Engineer: The target is a RidA family protein from Pseudomonadota.

Target sequence: MANVIRKHLHENLEKTVGFCQILRKGDWLFLAGVSTIRPDLTVGMPGDFAAQTEEVYRTISLILEAEGMTLSNIVDELILTTDINALMTVGLDTRKKIFGKHPFPPATGLEVQRLAVPGMMIEVKITALK

Starting nanobody sequence: QVQLQESGGGLVQAGGSLRLSCAASGGSLSYYDIAWFRQAPGKAREFAAGIEAIGGSTDYEDSVKGRFTISRDNAKNTMYLQMNSLKPEDTAVYYCAAGFSPESLDIRDPKSLDYWGKGTQVTVSS

Analyst: All structures and binding effects discussed here are predicted by computation, not measured in a laboratory.

Engineer: Numbering each chain sequentially, the first candidate has Y31S in CDR1 and I54L in CDR2. How does it fare?

Analyst: It is predicted to bind far worse, with no reliable pose. In the starting design, the binder's Tyr31 lies against the target's Leu9, Leu62 and Ile63, and its Ile54 also meets Leu62. Serine is probably too small and polar for that hydrophobic patch, though the changes are not separated here. We keep the starting design.

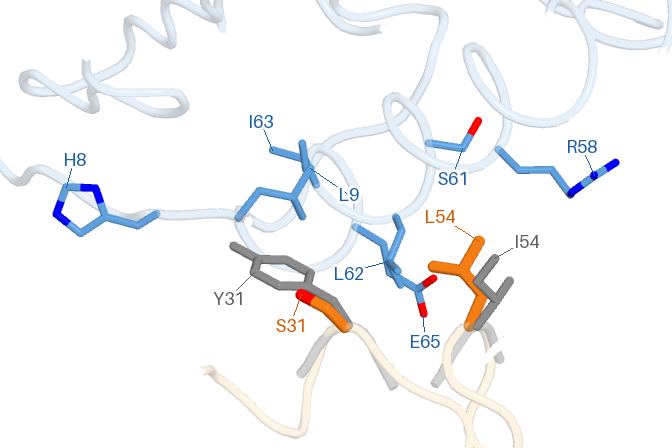
Y31S and I54L are overlaid on the starting pose near target Leu9, Leu62 and Ile63, with old side chains gray, new ones orange and target residues blue. Only one of the repeated predictions is pictured each time, with dashes for its possible hydrogen bonds; the text goes by what most predictions agree on, which may be fewer bonds.

Engineer: What about G99F with S104R, both in CDR3?

Analyst: The modelled interface improves, and this becomes the working design. The binder's Ser104 hydrogen-bonds to the target's Arg58, whereas Arg104 lies against it. Arginines can stack despite their like charges, which may help here. The binder's position 99 has no consistent target contact as glycine or phenylalanine, and neither change can take the credit alone.

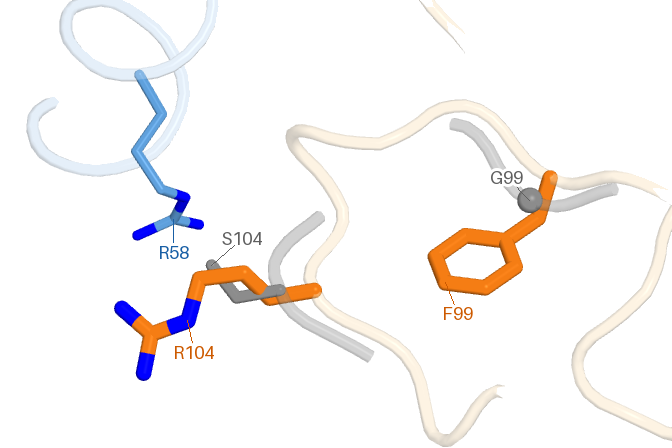
S104R and G99F are shown with target Arg58.

Engineer: And P102R, in the same loop?

Analyst: The modelled interface deteriorates sharply, so Pro102 stays. This binder proline nestles against Arg58, Thr59 and Leu62 on a target helix, and its backbone hydrogen-bonds to Arg58. With arginine there, the nanobody finds no convincing placement. Proline probably supplies both a compact surface and a fixed bend in the loop.

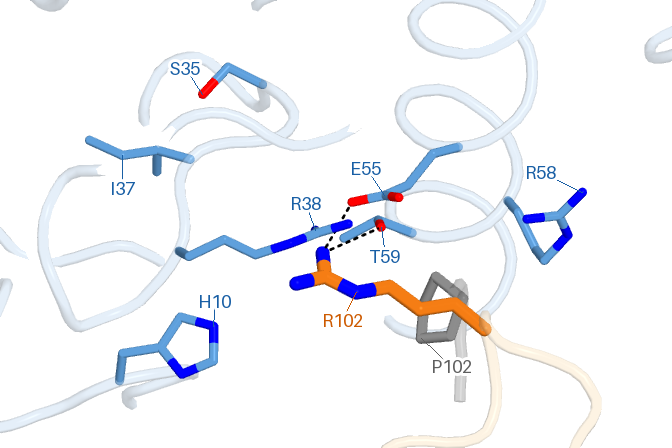
P102R is shown near target Glu55, Arg58 and Thr59.

Engineer: What does Y31M do on its own?

Analyst: Predicted binding is much worse, and we discard it. The binder's Tyr31 spans the target's Leu9 in a loop, Ile22 in a strand, and Leu62 and Ile63 in the helix. Methionine gives no dependable pose, which suggests that being hydrophobic is not enough and that the broad, flat ring matters.

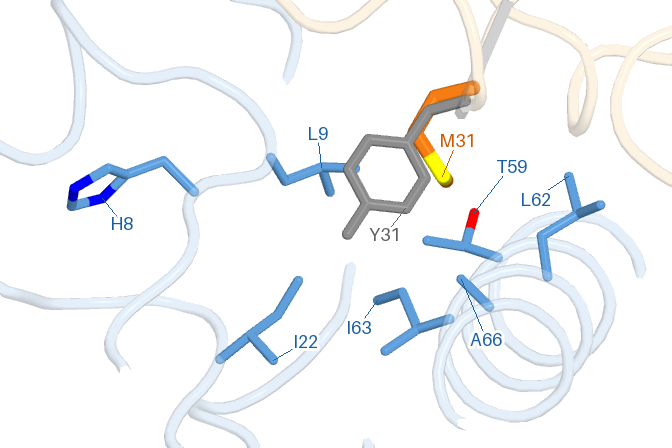
Y31M is shown among target Leu9, Ile22, Leu62 and Ile63.

Engineer: Suppose we combine I54L, E103R and S112N.

Analyst: That candidate is predicted to bind better and becomes the working design. The binder's Leu54 keeps isoleucine's contact with target Leu62 and also reaches Glu65. Its Arg103 rests against target Arg38, as Glu103 does, but now with a like charge. The starting design's salt bridge between Glu103 and Arg38 is already absent before this change. The binder's position 112 makes no regular contact either way. The gain belongs to the set, but it suggests that serine is the main problem in the first candidate.

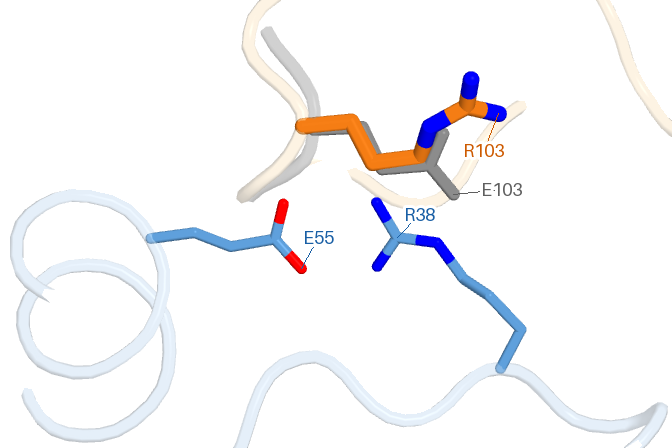
E103R is shown with target Arg38 and Glu55.

Engineer: How do Y31F, Y32R and P102W fare together?

Analyst: They make the modelled interface deteriorate badly, and none is kept. The binder loses the hydroxyl of Tyr31, the light touch of Tyr32 on target His10, and the proline against the helix. No trustworthy pose emerges. Bulky tryptophan in place of Pro102 is a plausible cause, but the others may contribute.

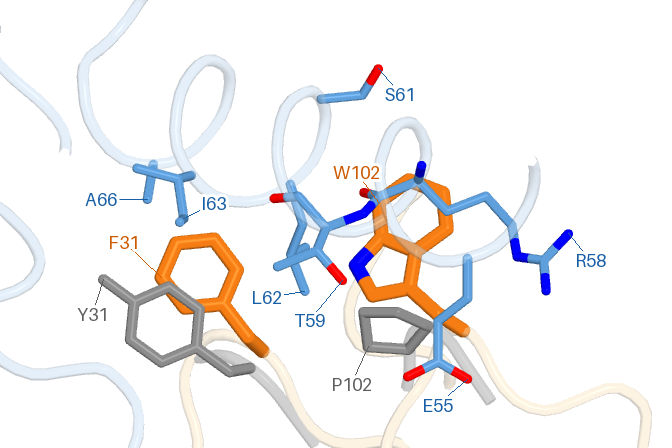
P102W and Y31F are overlaid on the working design's pose near target Arg58, Thr59, Leu62 and Ile63.

Engineer: What happens with L54N and P102D?

Analyst: Binding is predicted to be far worse, leaving the working design unchanged. The binder's Leu54 and Pro102 both cover target Leu62, and with polar replacements the complex has no clear arrangement. Aspartate could in principle pair with target Arg58, but losing the nonpolar cover probably costs more.

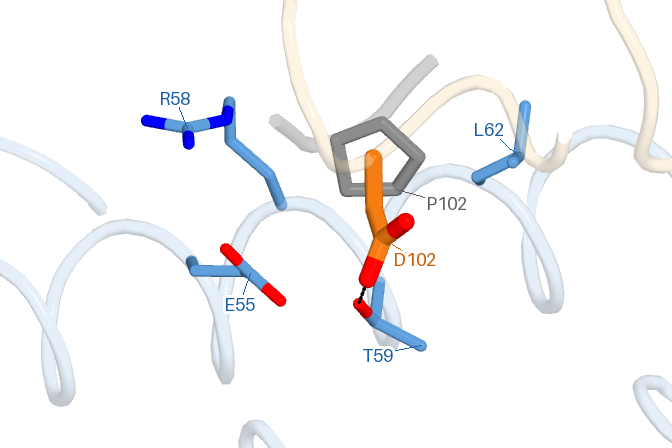
P102D is shown with target Glu55, Arg58, Thr59 and Leu62.

Engineer: And R104Y alone?

Analyst: The modelled interface deteriorates, though less dramatically, and we retain Arg104. The binder's Tyr104 still leans on target Arg58 and removes the like-charge pairing, so the contacts do not explain the loss. Arginine's flexibility may simply suit this spot better.

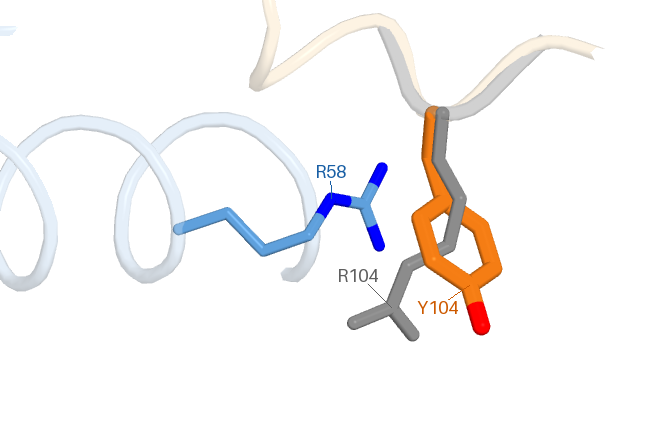
R104Y is shown beside target Arg58.

Engineer: What if R104Y comes with G26V and P102E?

Analyst: This candidate is predicted to bind much worse and is set aside. The binder's Gly26, in CDR1, only grazes target Glu11, while its Pro102 and Arg104 both engage Arg58. After the changes, the pose is uncertain. Since Tyr104 alone preserves a pose, the extra damage probably comes from the other changes, with the lost proline the likelier cause.

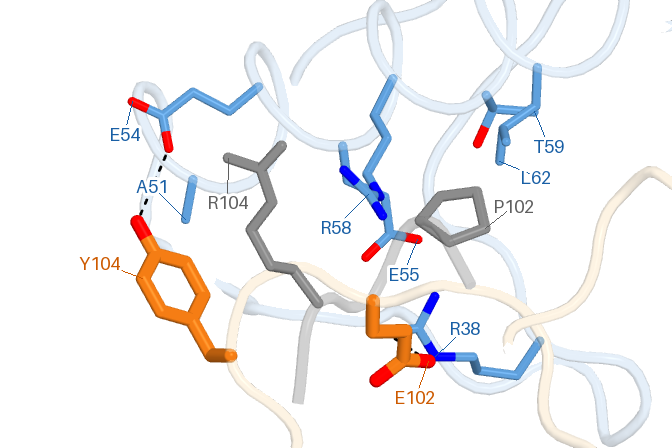
P102E and R104Y are shown near target Glu55, Arg58, Thr59 and Leu62.

Engineer: What is the effect of I34M in CDR1?

Analyst: Predicted binding improves, so Met34 joins the working design. Neither isoleucine nor methionine makes a lasting target contact here, so the contacts offer no explanation. This position usually points into a nanobody's core, and methionine might subtly adjust how the loops sit.

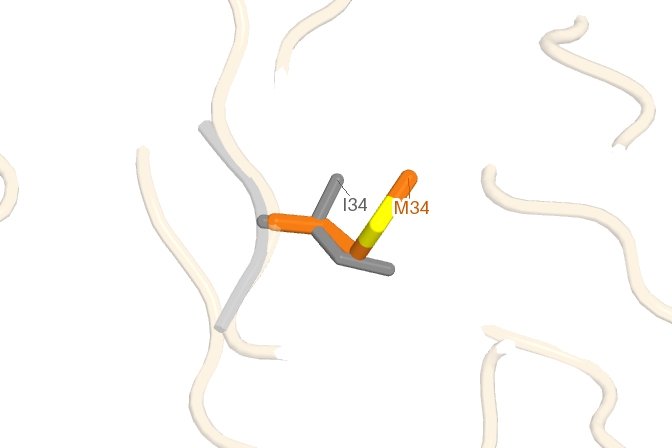
I34M is shown, with no target residue close enough to be drawn.

Engineer: How about Y32W with P102V?

Analyst: The modelled interface deteriorates severely, and both are dropped. The binder's Tyr32 only brushes target Leu9 and His10, while its Pro102 is seated on the helix. The candidate has no credible pose. Valine is close to proline in size but lacks its backbone-locking ring, which may matter, although the larger Trp32 could also interfere.

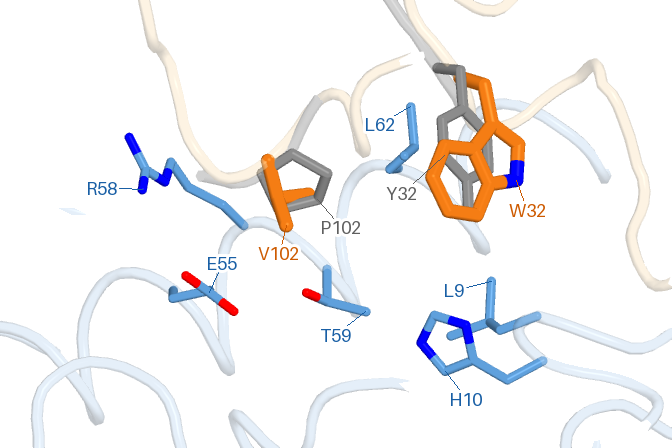
P102V and Y32W are shown with target Leu9, His10, Arg58, Thr59 and Leu62.

Engineer: And Y31F, P102K and R103N?

Analyst: Together they are predicted to bind far worse, so we move on without them. They alter the binder's contacts with the target's hydrophobic patch, Arg58 and Arg38 all at once, and no pose is well supported. Phe31 again comes with a proline replacement, so we cannot tell whether the tyrosine hydroxyl matters.

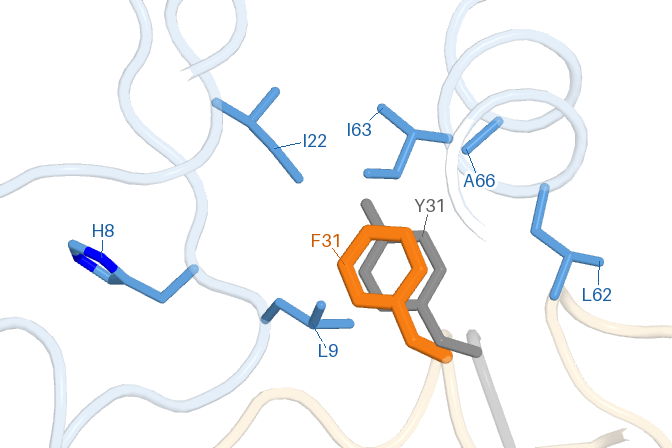
Y31F is shown among target Leu9, Ile22, Leu62 and Ile63.

Engineer: What comes of Y31V, P102E and Y115W?

Analyst: Predicted binding falls steeply, and the working design stands. The binder's Tyr115, in CDR3, merely skims target Pro39, but its Tyr31 and Pro102 are central contacts. The candidate cannot be placed with confidence. Valine probably covers too little of the patch around target Leu62, and glutamate lacks proline's rigidity, though their effects cannot be separated.

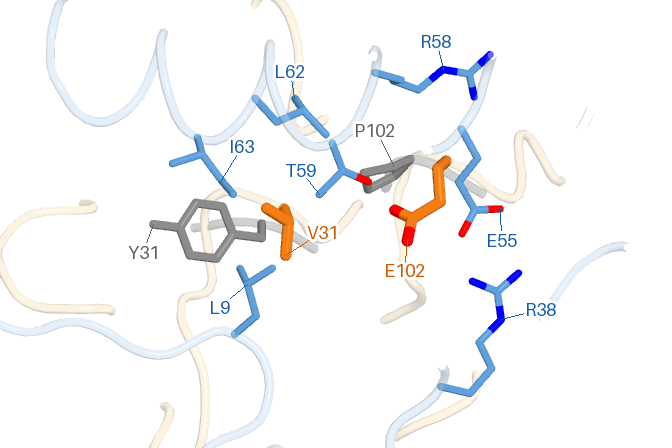
Y31V and P102E are shown near target Leu9, Arg58, Leu62 and Ile63.

Engineer: What does F100L do in CDR3?

Analyst: It is predicted to bind much worse, so Phe100 remains. The binder's phenyl ring rests on Leu9 and His10 in a target loop, and leucine yields no reliable pose. As at the binder's position 31, an aliphatic side chain seems a poor substitute for an aromatic face.

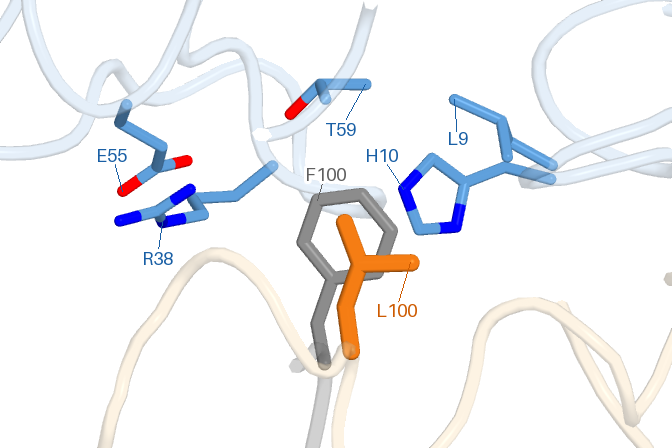
F100L is shown near target Leu9, His10 and Thr59.

Engineer: And R103W?

Analyst: The modelled interface deteriorates greatly, and we keep Arg103. The binder's Trp103 maintains contact with target Arg38, relieves the like-charge pairing and also reaches Pro39. Elsewhere, however, the binder's Ala53 loses touch with target Leu62. The bulky ring may shift the nanobody, gaining a local contact at the expense of the overall fit.

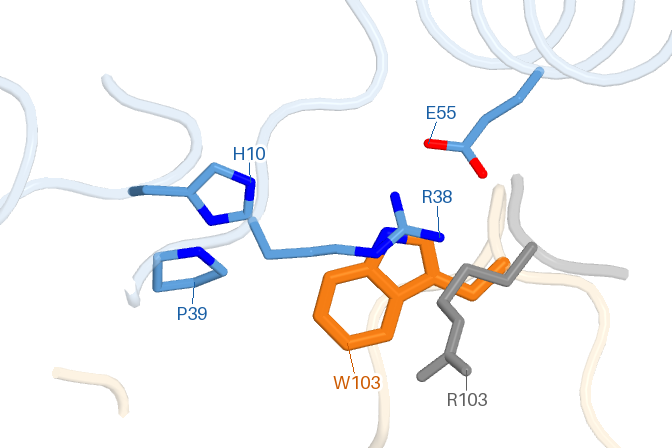
R103W is shown with target His10, Arg38, Pro39 and Glu55.

Engineer: What about R103D at the same position?

Analyst: Predicted binding is far worse here too, and the change is rejected. An acid might seem a natural partner for target Arg38, yet the binder's Asp103 gives no settled pose. Glutamate and arginine both support one, so a long, flexible side chain may matter more than the sign of the charge.

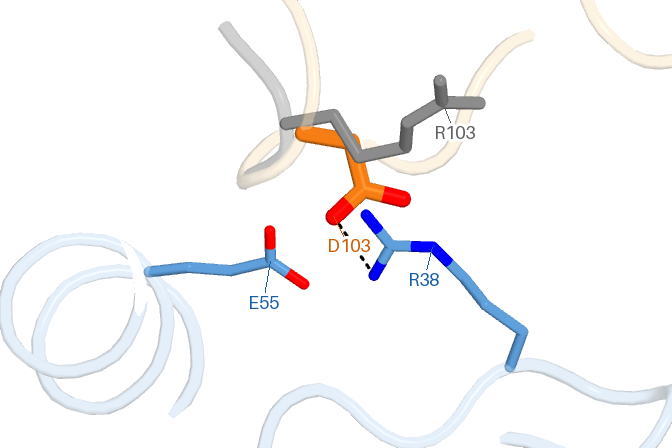
R103D is shown with target Arg38 and Glu55.

Engineer: How does a candidate with L54F, F100L and R104T fare?

Analyst: Its modelled interface is much poorer, and nothing carries forward. The binder's Leu54 lies along target Leu62, Glu65 and Ala66, its Phe100 meets Leu9 and His10, and its Arg104 meets Arg58. Replacing them leaves the pose unresolved. F100L does that alone, so we learn little about the other changes.

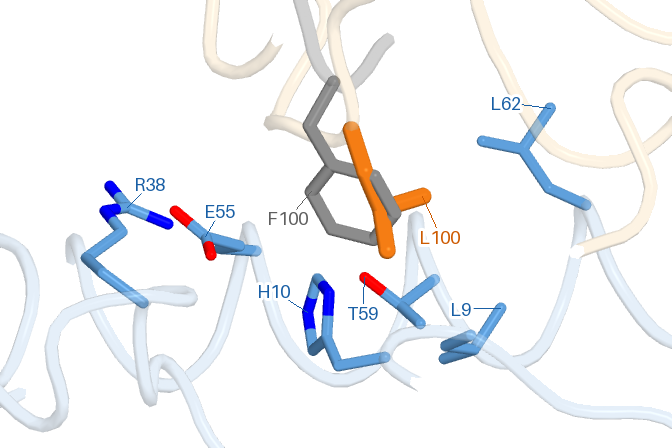
F100L is shown near target Leu9, His10, Thr59 and Leu62.

Engineer: And P102A with R103F?

Analyst: This pair is predicted to bind far worse and is not adopted. The binder's Ala102 still touches target Arg58 and Thr59, but loses proline's backbone hydrogen bond and its contact with Leu62. Its Phe103 meets target Arg38 and Glu55. Nearby, the binder's Ser101 picks up Leu62, its Phe100 trades His10 for Thr59, and its Ala53 leaves Leu62. This looks like a loop settling into a poorer position, and either change could be responsible.

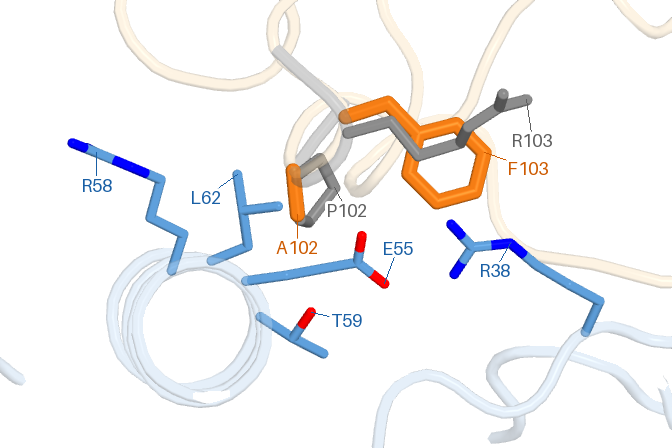
P102A and R103F are shown with target Arg38, Glu55, Arg58, Thr59 and Leu62.

Engineer: Which design comes out best overall?

Analyst: The working design with I34M, I54L, G99F, E103R, S104R and S112N. It is predicted to bind far better than the start, though its modelled interface is only moderately confident.

Final sequence: QVQLQESGGGLVQAGGSLRLSCAASGGSLSYYDMAWFRQAPGKAREFAAGIEALGGSTDYEDSVKGRFTISRDNAKNTMYLQMNSLKPEDTAVYYCAAFFSPRRLDIRDPKNLDYWGKGTQVTVSS

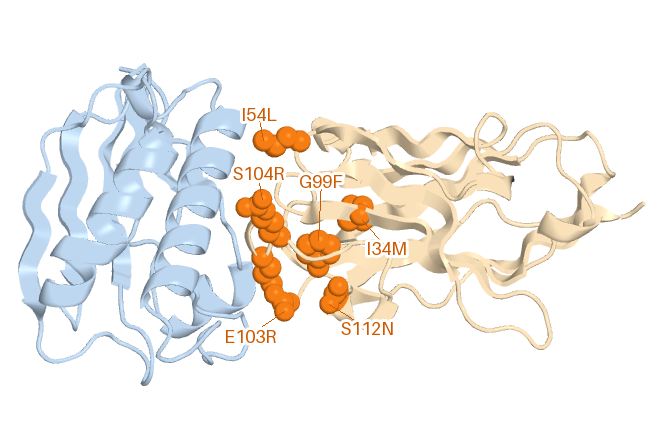
The final complex is shown with the target pale blue, the binder pale orange and side chains that differ from the start as orange spheres.

Engineer: So what does this target want from a binder?

Analyst: The predictions favor close coverage of the target's Leu62 helix and the neighboring Leu9 and His10. On the binder, that means aromatic rings at Tyr31 and Phe100, and a compact, rigid Pro102 whose backbone hydrogen-bonds to target Arg58. The binder's Ala53 and Leu54 add nonpolar cover along the helix. Long, flexible arginines at binder positions 103 and 104 suit target Arg38 and Arg58 despite the like charges, and the binder's Met34 helps without a direct contact.

The predictions argue against aliphatic replacements for those aromatic rings, against tryptophan or aspartate at binder position 103, and against tyrosine at 104. Every candidate that replaces the binder's Pro102 is predicted to bind far worse, although only the arginine replacement is tested alone. Here, preserving shape appears to count for more than pairing opposite charges.